# Designing a minibinder for a Bacillaceae Hsp20 protein

How can a small protein cover an oily surface while accommodating the charges around it? The target, an Hsp20/alpha crystallin family protein from Bacillaceae, offers helices rich in aromatic residues, leucine and methionine, alongside strands and scattered acidic and basic groups. The binder has three helices and 77 residues.

Target sequence: MGQQPNWDQLQENMQKVLGDSFWDDMQKVLPRRFPLIDVFETHKEGFVVIEAPGITSQKDAHLQIKGSKLLIEIVIPYTYPVAKEHLLQQERAFGRFKRAVTLPFSFKSDSIQATYENGLFIVKFEKEIKDNTIKFHMKGASL

Starting binder: SALERMLRQVRFYVAQPEGLEYMRAFAEVLRRWVRSGRATLEEARQILAVVLDAIQRLPPSEEAERLFRRLARELGQ

A model of the two together, with the target as the first chain:
């Protein structure tokens, strides 16, 4: 007799392992990538939040959709009154950065809104909900 | 549900341009968790199988095939 997976057991195992502590450990082993990016969605909307402190010109940021990807290029300015080699500690990123994010949702191409406030780009999408139901009609009376 | 959220997270990471690095880190953390007793080997194998299924749903590519083979090898350990 073959063994079949127990779906309740799989859910329990995934909840036990893939909780917040696991994802925290993931972050510890990944190289940091800049800019820092969060992605989340609601039922109707998708959001990409990009940390880009100190941007004062539209020329310092380029956001572009290509297929299912958001392409991000930003310049985070270095504005300190000393050269970088004189920093005793540096945890902030400065300079030109490029990232791409594969969006986990379909969206209306004319719905994209981007705002910059408090050092964050907030890119908002209206999600496209597709109904793949095949409709049929009854033809003729019952036999 | 919690399972749906976790599956969405795995699928998100797999689909990123950095997907190979994310899945390498995923396998490394799972291995550390098994070694430390925070997960059993069977639990880790079941979780990796879900990740392998997510990779197979991606468009075919040499990178995706290489990632699949690497993680399948980790599952056998």
């Amino acid at each position: 007799m073959g063994q079949q997976p127990n779906w309740d057991q799989l859910q329990e195992n995934m909840q036990k392992v893939l909780g917040d502590s696991f994802w925290d450990d993931m972050q510890k082993v990944l190289p940091r990538r800049f800019p820092l990016i969060d992605v989340f969605e609601t039922h109707k909307e998708g959001f990409v939040v990009i940390e880009a402190p100190g941007i004062t010109s539209q020329k310092d940021a380029h956001l572009q959709i290509k297929g299912s990807k958001l392409l991000i290029e930003i310049v985070i300015p270095y504005t300190y009154p000393v050269a970088k080699e004189h920093l005793l500690q540096q945890e902030r990123a400065f300079g030109r950065f490029k990232r791409a994010v594969t969006l986990p949702f379909s969206f209306k191409s004319d719905s994209i809104q981007a705002t910059y406030e408090n050092g964050l780009f907030i890119v908002k999408f209206e999600k496209e909900i597709k109904d793949n139901t095949i409709k049929f009609h009854m033809k003729g009376a019952s036999l | 549900s919690a399972l749906e959220r976790m599956l969405r997270q795995v699928r998100f990471y797999v689909a990123q341009p950095e997907g190979l690095e994310y899945m390498r880190a995923f396998a490394e953390v799972l291995r550390r968790w098994v070694r430390s007793g925070r997960a059993t080997l069977e639990e880790a194998r079941q979780i990796l199988a879900v990740v392998l299924d997510a990779i197979q749903r991606l468009p075919p590519s040499e990178e995706a095939e290489r990632l699949f083979r690497r993680l399948a090898r980790e599952l056998g350990q």

All structures and outcomes here are computed by structure prediction, and none is measured in an experiment. Each variant is compared with the parent sequence, the best design so far. Substitutions are always in the binder, and paired ones are judged together.

## The charged edge and helical face

What happens with E to Q at position 18 and I to M at position 47?

Prediction: The modelled interface deteriorates. Neutral Q18, in a loop, loses the salt bridges to target R33 and R99. M47, in helix 3, keeps target M14 and L18 and adds V17, but its flexibility may be a cost.

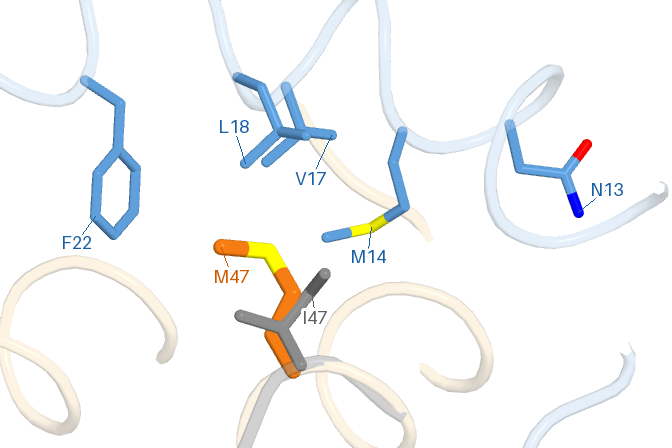
I to M at position 47 near target M14, V17 and L18, with the old side chain gray, the new orange and target residues blue. In every panel, a dashed line is a polar contact in that particular model; only those that persist from model to model count as bonds in the text.

What if E to Q at position 18 accompanies E to D at position 21?

Prediction: The interface holds level. Both positions give up their salt bridges, and the shorter D21 only grazes target L30. These charge pairs seem dispensable here, which casts suspicion on M47 in the previous variant.

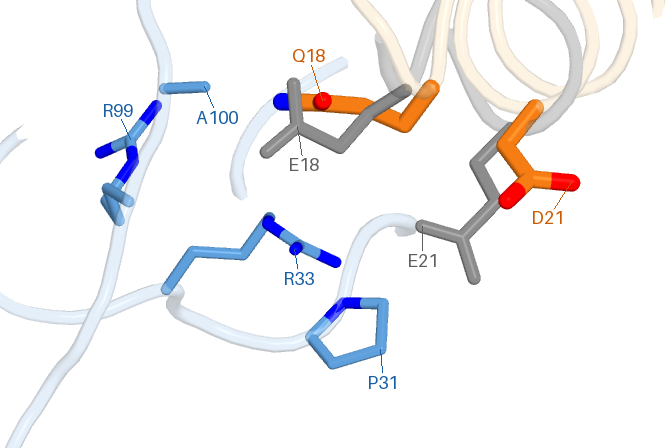
E to Q at position 18 and E to D at position 21, near target R33 and R99.

How do Q to L at position 9 and L to F at position 30 fare?

Prediction: This variant comes out behind. L9 still lies against target W23, and binder F30 adds target L18 to its F22 contact. However, binder F26 loses L18 and helix 1 sheds contacts, so the added ring may crowd its neighbours.

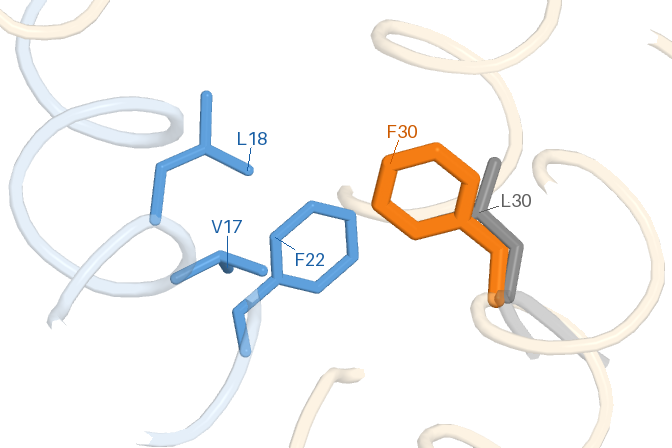
L to F at position 30, near target L18 and F22.

What follows from Q to N at position 16 and R to A at position 32?

Prediction: Little changes. The shorter loop amide keeps its hydrogen bond to the backbone of target T102 and adds one to the side chain. Binder R32 only brushed target V29, so trimming it removes little.

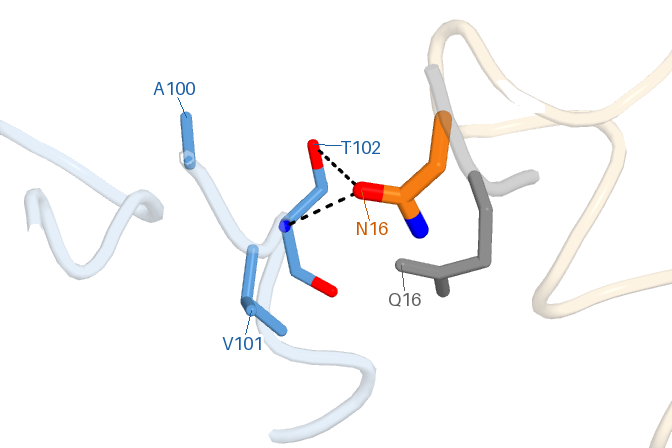
Q to N at position 16, near target T102.

What about A to G at position 2 with R to F at position 32?

Prediction: The result is about even. Glycine gives up a small contact with target Q15, and F32 finds no lasting partner.

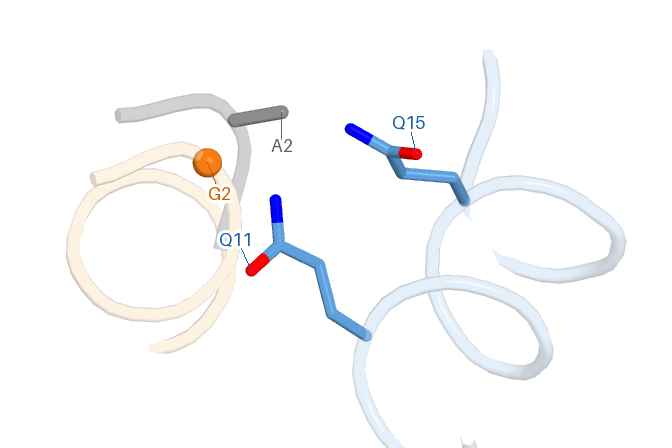
A to G at position 2, near target Q11 and Q15.

What comes of V to M at position 10 and V to R at position 29?

Prediction: The interface deteriorates. M10 reaches target W23, while binder R29 forms a salt bridge with target D25 but loses target M26 and V29. The charge pair may not repay the lost hydrophobic packing.

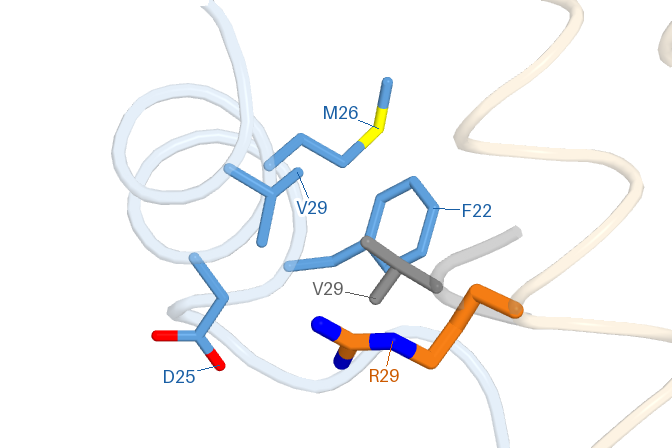
V to R at position 29, near target F22, D25, M26 and V29.

## The strands and helix 2

How does the binder respond to F to V at position 12 and Y to L at position 22?

Prediction: It falls far behind. F12, in helix 1, spans target V39, V101 and P104, whereas valine reaches only P104. L22 keeps its contact with target L30, making lost strand coverage the likelier cause.

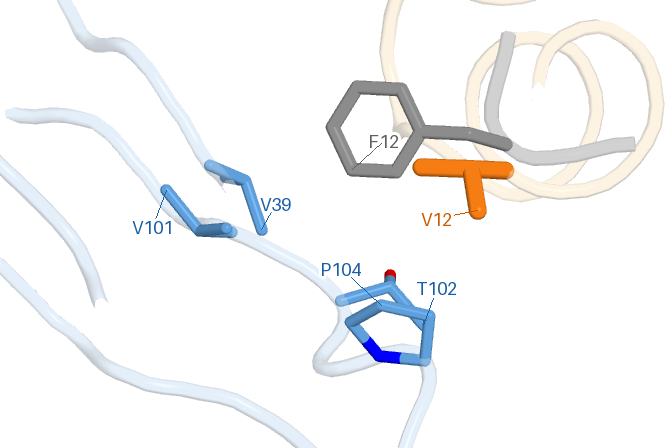
F to V at position 12, near target V39, V101 and P104.

What do R to Q at position 32 and R to E at position 45 do?

Prediction: The interface is essentially unchanged. Neither new residue steadily touches the target, which probably explains why even a charge reversal is tolerated.

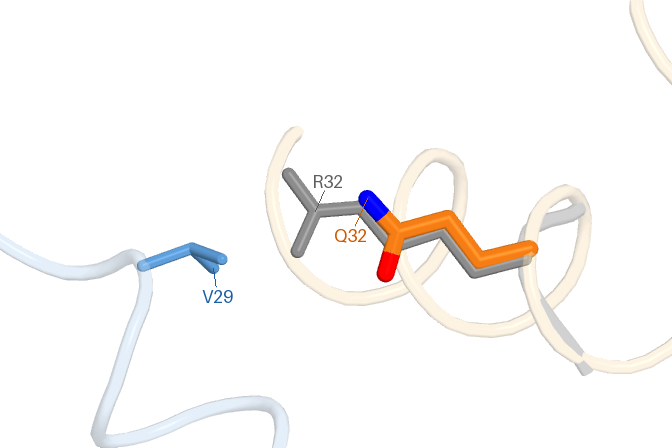
R to Q at position 32, near target V29.

What happens with Y to N at position 13 and F to N at position 26?

Prediction: The interface deteriorates, and the binder shifts. N13 lets go of target W23. F26 nestles among target L18, F22, W23 and M26, but N26 retains only M26. Small polar amides seem ill suited to this oily patch.

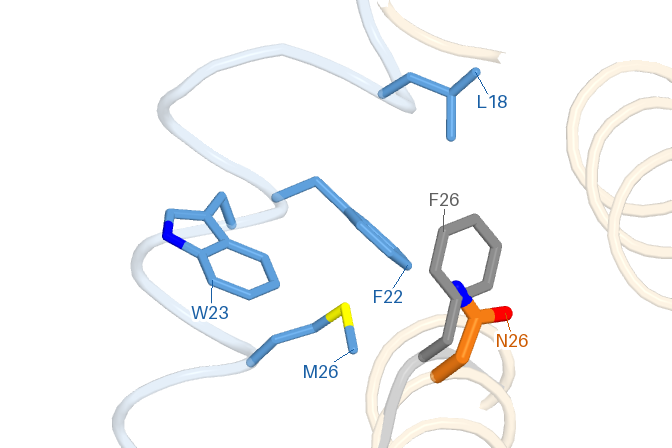
F to N at position 26, near target L18, F22, W23 and M26.

How do V to N at position 10 and E to T at position 18 fare?

Prediction: The variant comes out far behind, with no reliable placement on the target. Binder V10 only skims target L18, and E18's salt bridges proved expendable earlier, so the contacts do not explain this. Asparagine may destabilize helix 1.

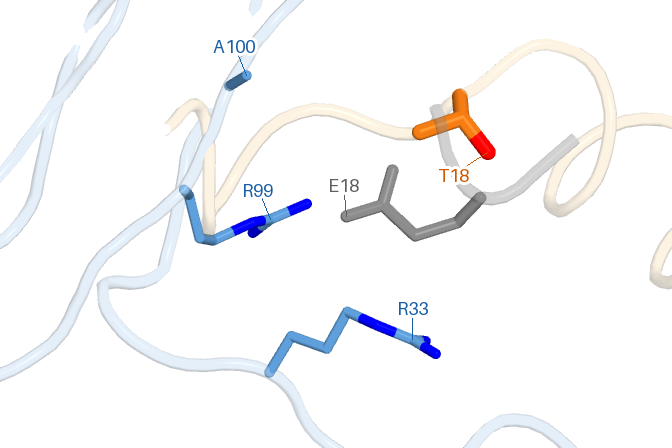
E to T at position 18, overlaid on the parent's pose near target R33 and R99.

What about Y to K at position 13 with F to I at position 26?

Prediction: The interface deteriorates. K13 still touches target W23, while I26 keeps target F22 and M26 but loses L18 and W23. Hydrophobicity without a ring's breadth may be insufficient.

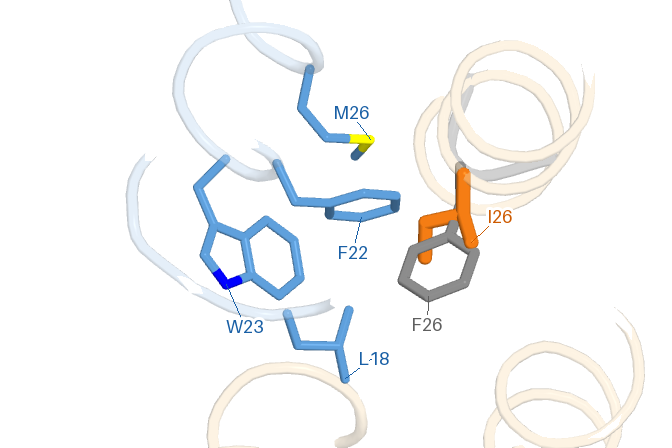
F to I at position 26, near target L18, F22, W23 and M26.

What follows from A to S at position 2 and W to Y at position 33?

Prediction: The modelled interface improves, and this variant becomes the parent sequence. S2 replaces packing on target Q15 with a hydrogen bond. Y33 gives up tryptophan's contact with target V17, keeps its hydrogen bond to D25 and adds bonds to the backbone of S21 and F22. Either new hydroxyl could be responsible.

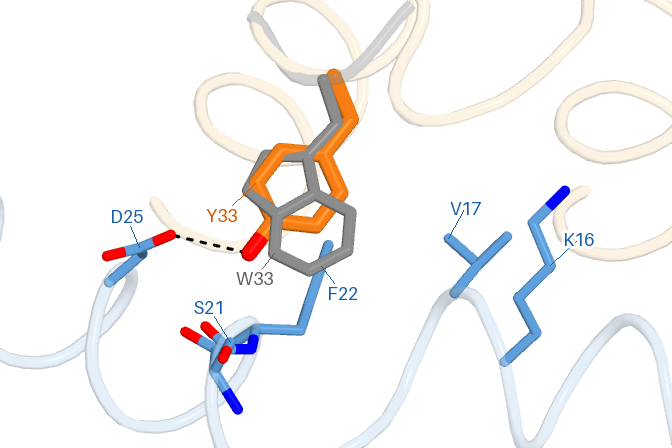
W to Y at position 33, near target S21, F22 and D25.

## Around the rim

What comes of A to L at position 15 and A to L at position 25?

Prediction: This pair comes out behind. Binder L15 adds target P104 and binder L25 adds target V29, but E18 loses its salt bridge to target R99. The extra bulk may disturb a close fit.

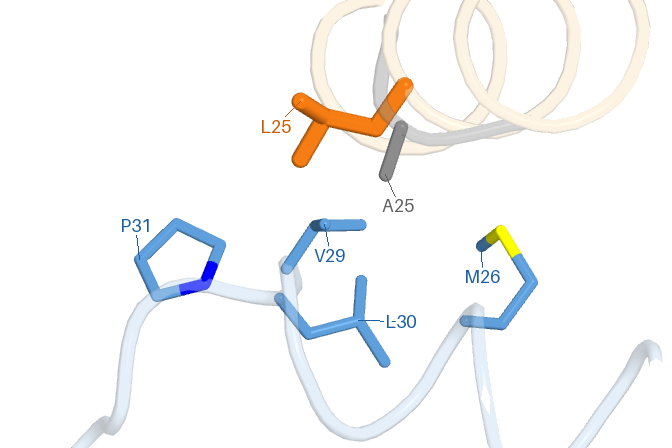
A to L at position 25, near target V29 and L30.

How do E to R at position 18 and A to I at position 39 fare?

Prediction: The interface deteriorates. R18 hydrogen bonds to the backbone of target P31 but puts positive charge beside target R33 and R99, a plausible source of repulsion. I39 touches target V17, as alanine does.

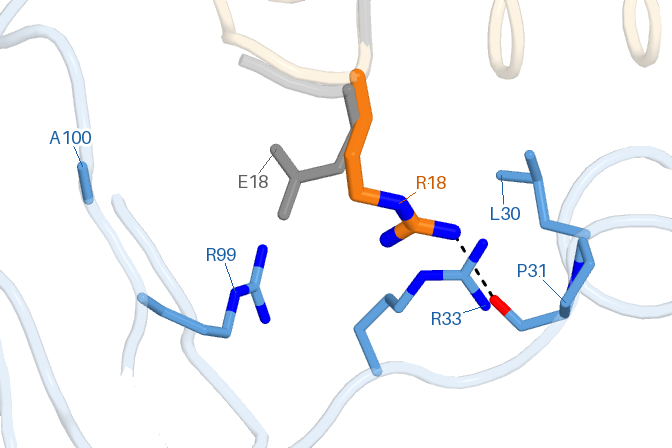
E to R at position 18, near target P31, R33 and R99.

What happens with E to Q at position 28 and R to Q at position 32?

Prediction: The variant comes out ahead and is carried forward as the parent sequence. Q28 rests against target V29, where glutamate made no lasting contact, and Q32 stays clear. An uncharged amide may suit that hydrophobic neighbour better. Q32 appeared earlier without benefit, which points to Q28 without proving it.

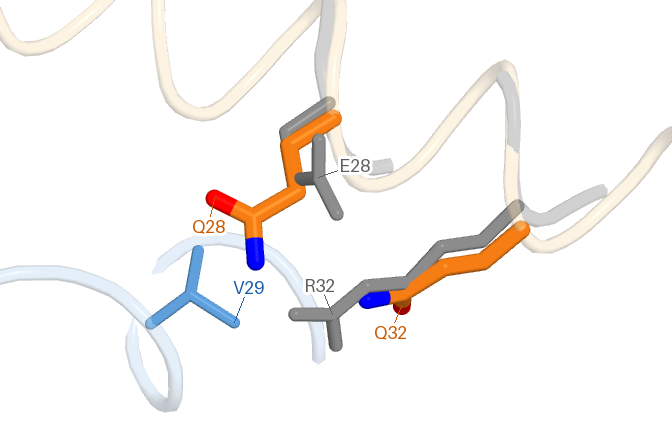
E to Q at position 28 and R to Q at position 32, near target V29.

## Packing along the target helices

What do Y to W at position 13 and E to S at position 18 do?

Prediction: The interface deteriorates. W13 touches target W23 and M26 just as tyrosine does, but binder Q9 loses its hydrogen bond to W23, and S18 cannot form a salt bridge with target R99. The larger ring may unsettle helix 1.

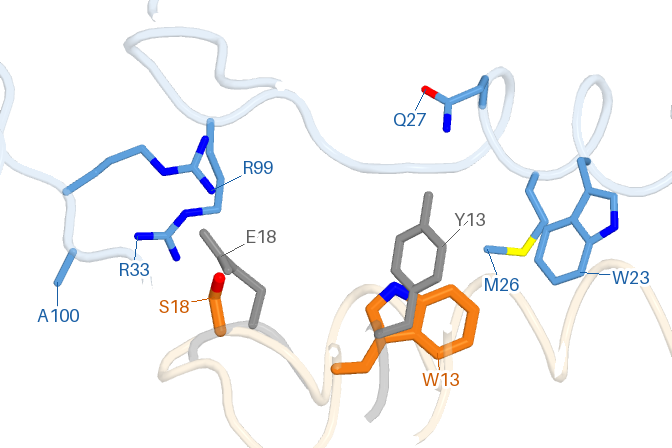
Y to W at position 13 and E to S at position 18, near target W23, M26, R33 and R99.

What about L to F at position 3 with Y to M at position 22?

Prediction: The variant falls behind. F3 adds target W7 and M22 keeps target L30, while binder L7 and Y13 lose target M14 and M26, respectively. The contacts leave the cause unclear.

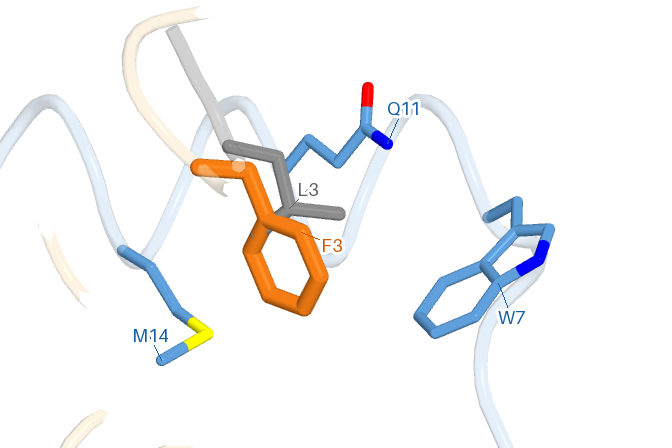
L to F at position 3, near target W7, Q11 and M14.

What follows from Y to L at position 13 and I to L at position 47?

Prediction: The interface deteriorates. L13 keeps target W23 but loses M26. L47 touches the same target residues as isoleucine, M14, V17 and L18, although its different branching may alter the fit.

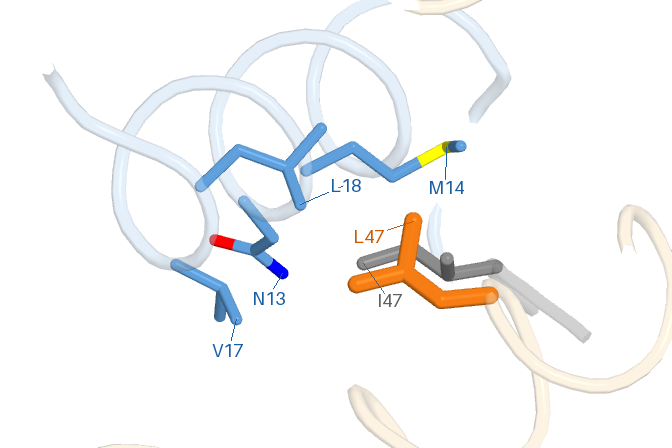
I to L at position 47, near target M14, V17 and L18.

## What this target wants

The best design carries S2, Q28, Q32 and Y33, and comes out far ahead of the start in the prediction.

Its sequence: SSLERMLRQVRFYVAQPEGLEYMRAFAQVLRQYVRSGRATLEEARQILAVVLDAIQRLPPSEEAERLFRRLARELGQ

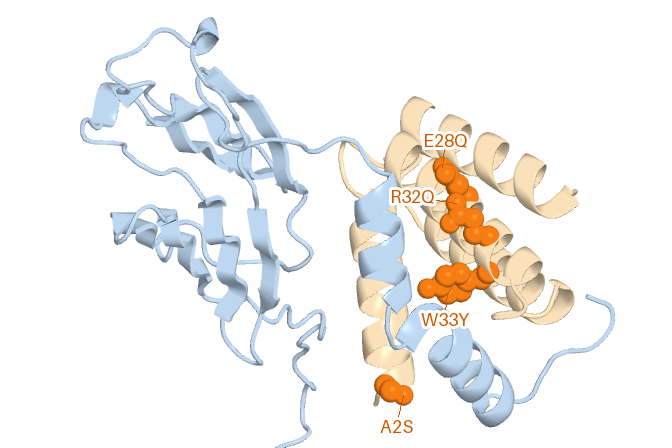
The whole complex, with the target pale blue, the binder pale orange and side chains that differ from the start as orange spheres.

The predictions favor a closely fitted hydrophobic core, though paired substitutions leave individual credit uncertain. Binder F12 covers the target's strand surface, Y13 and F26 meet target W23 and M26, and binder V29, L30 and I47 pack along the target's helices. Around this core they favor uncharged polar groups: S2, now hydrogen bonded to target Q11, Y33 by target S21 and D25, and Q28 by target V29. An amide at position 16 suits the backbone of target T102, and position 32 tolerates varied side chains.

The predictions argue against shrinking the rings at positions 12, 13 and 26, placing positive charge at 18 or 29, putting asparagine at 10, or adding bulk at 15, 25 or 30 simply to gain contacts.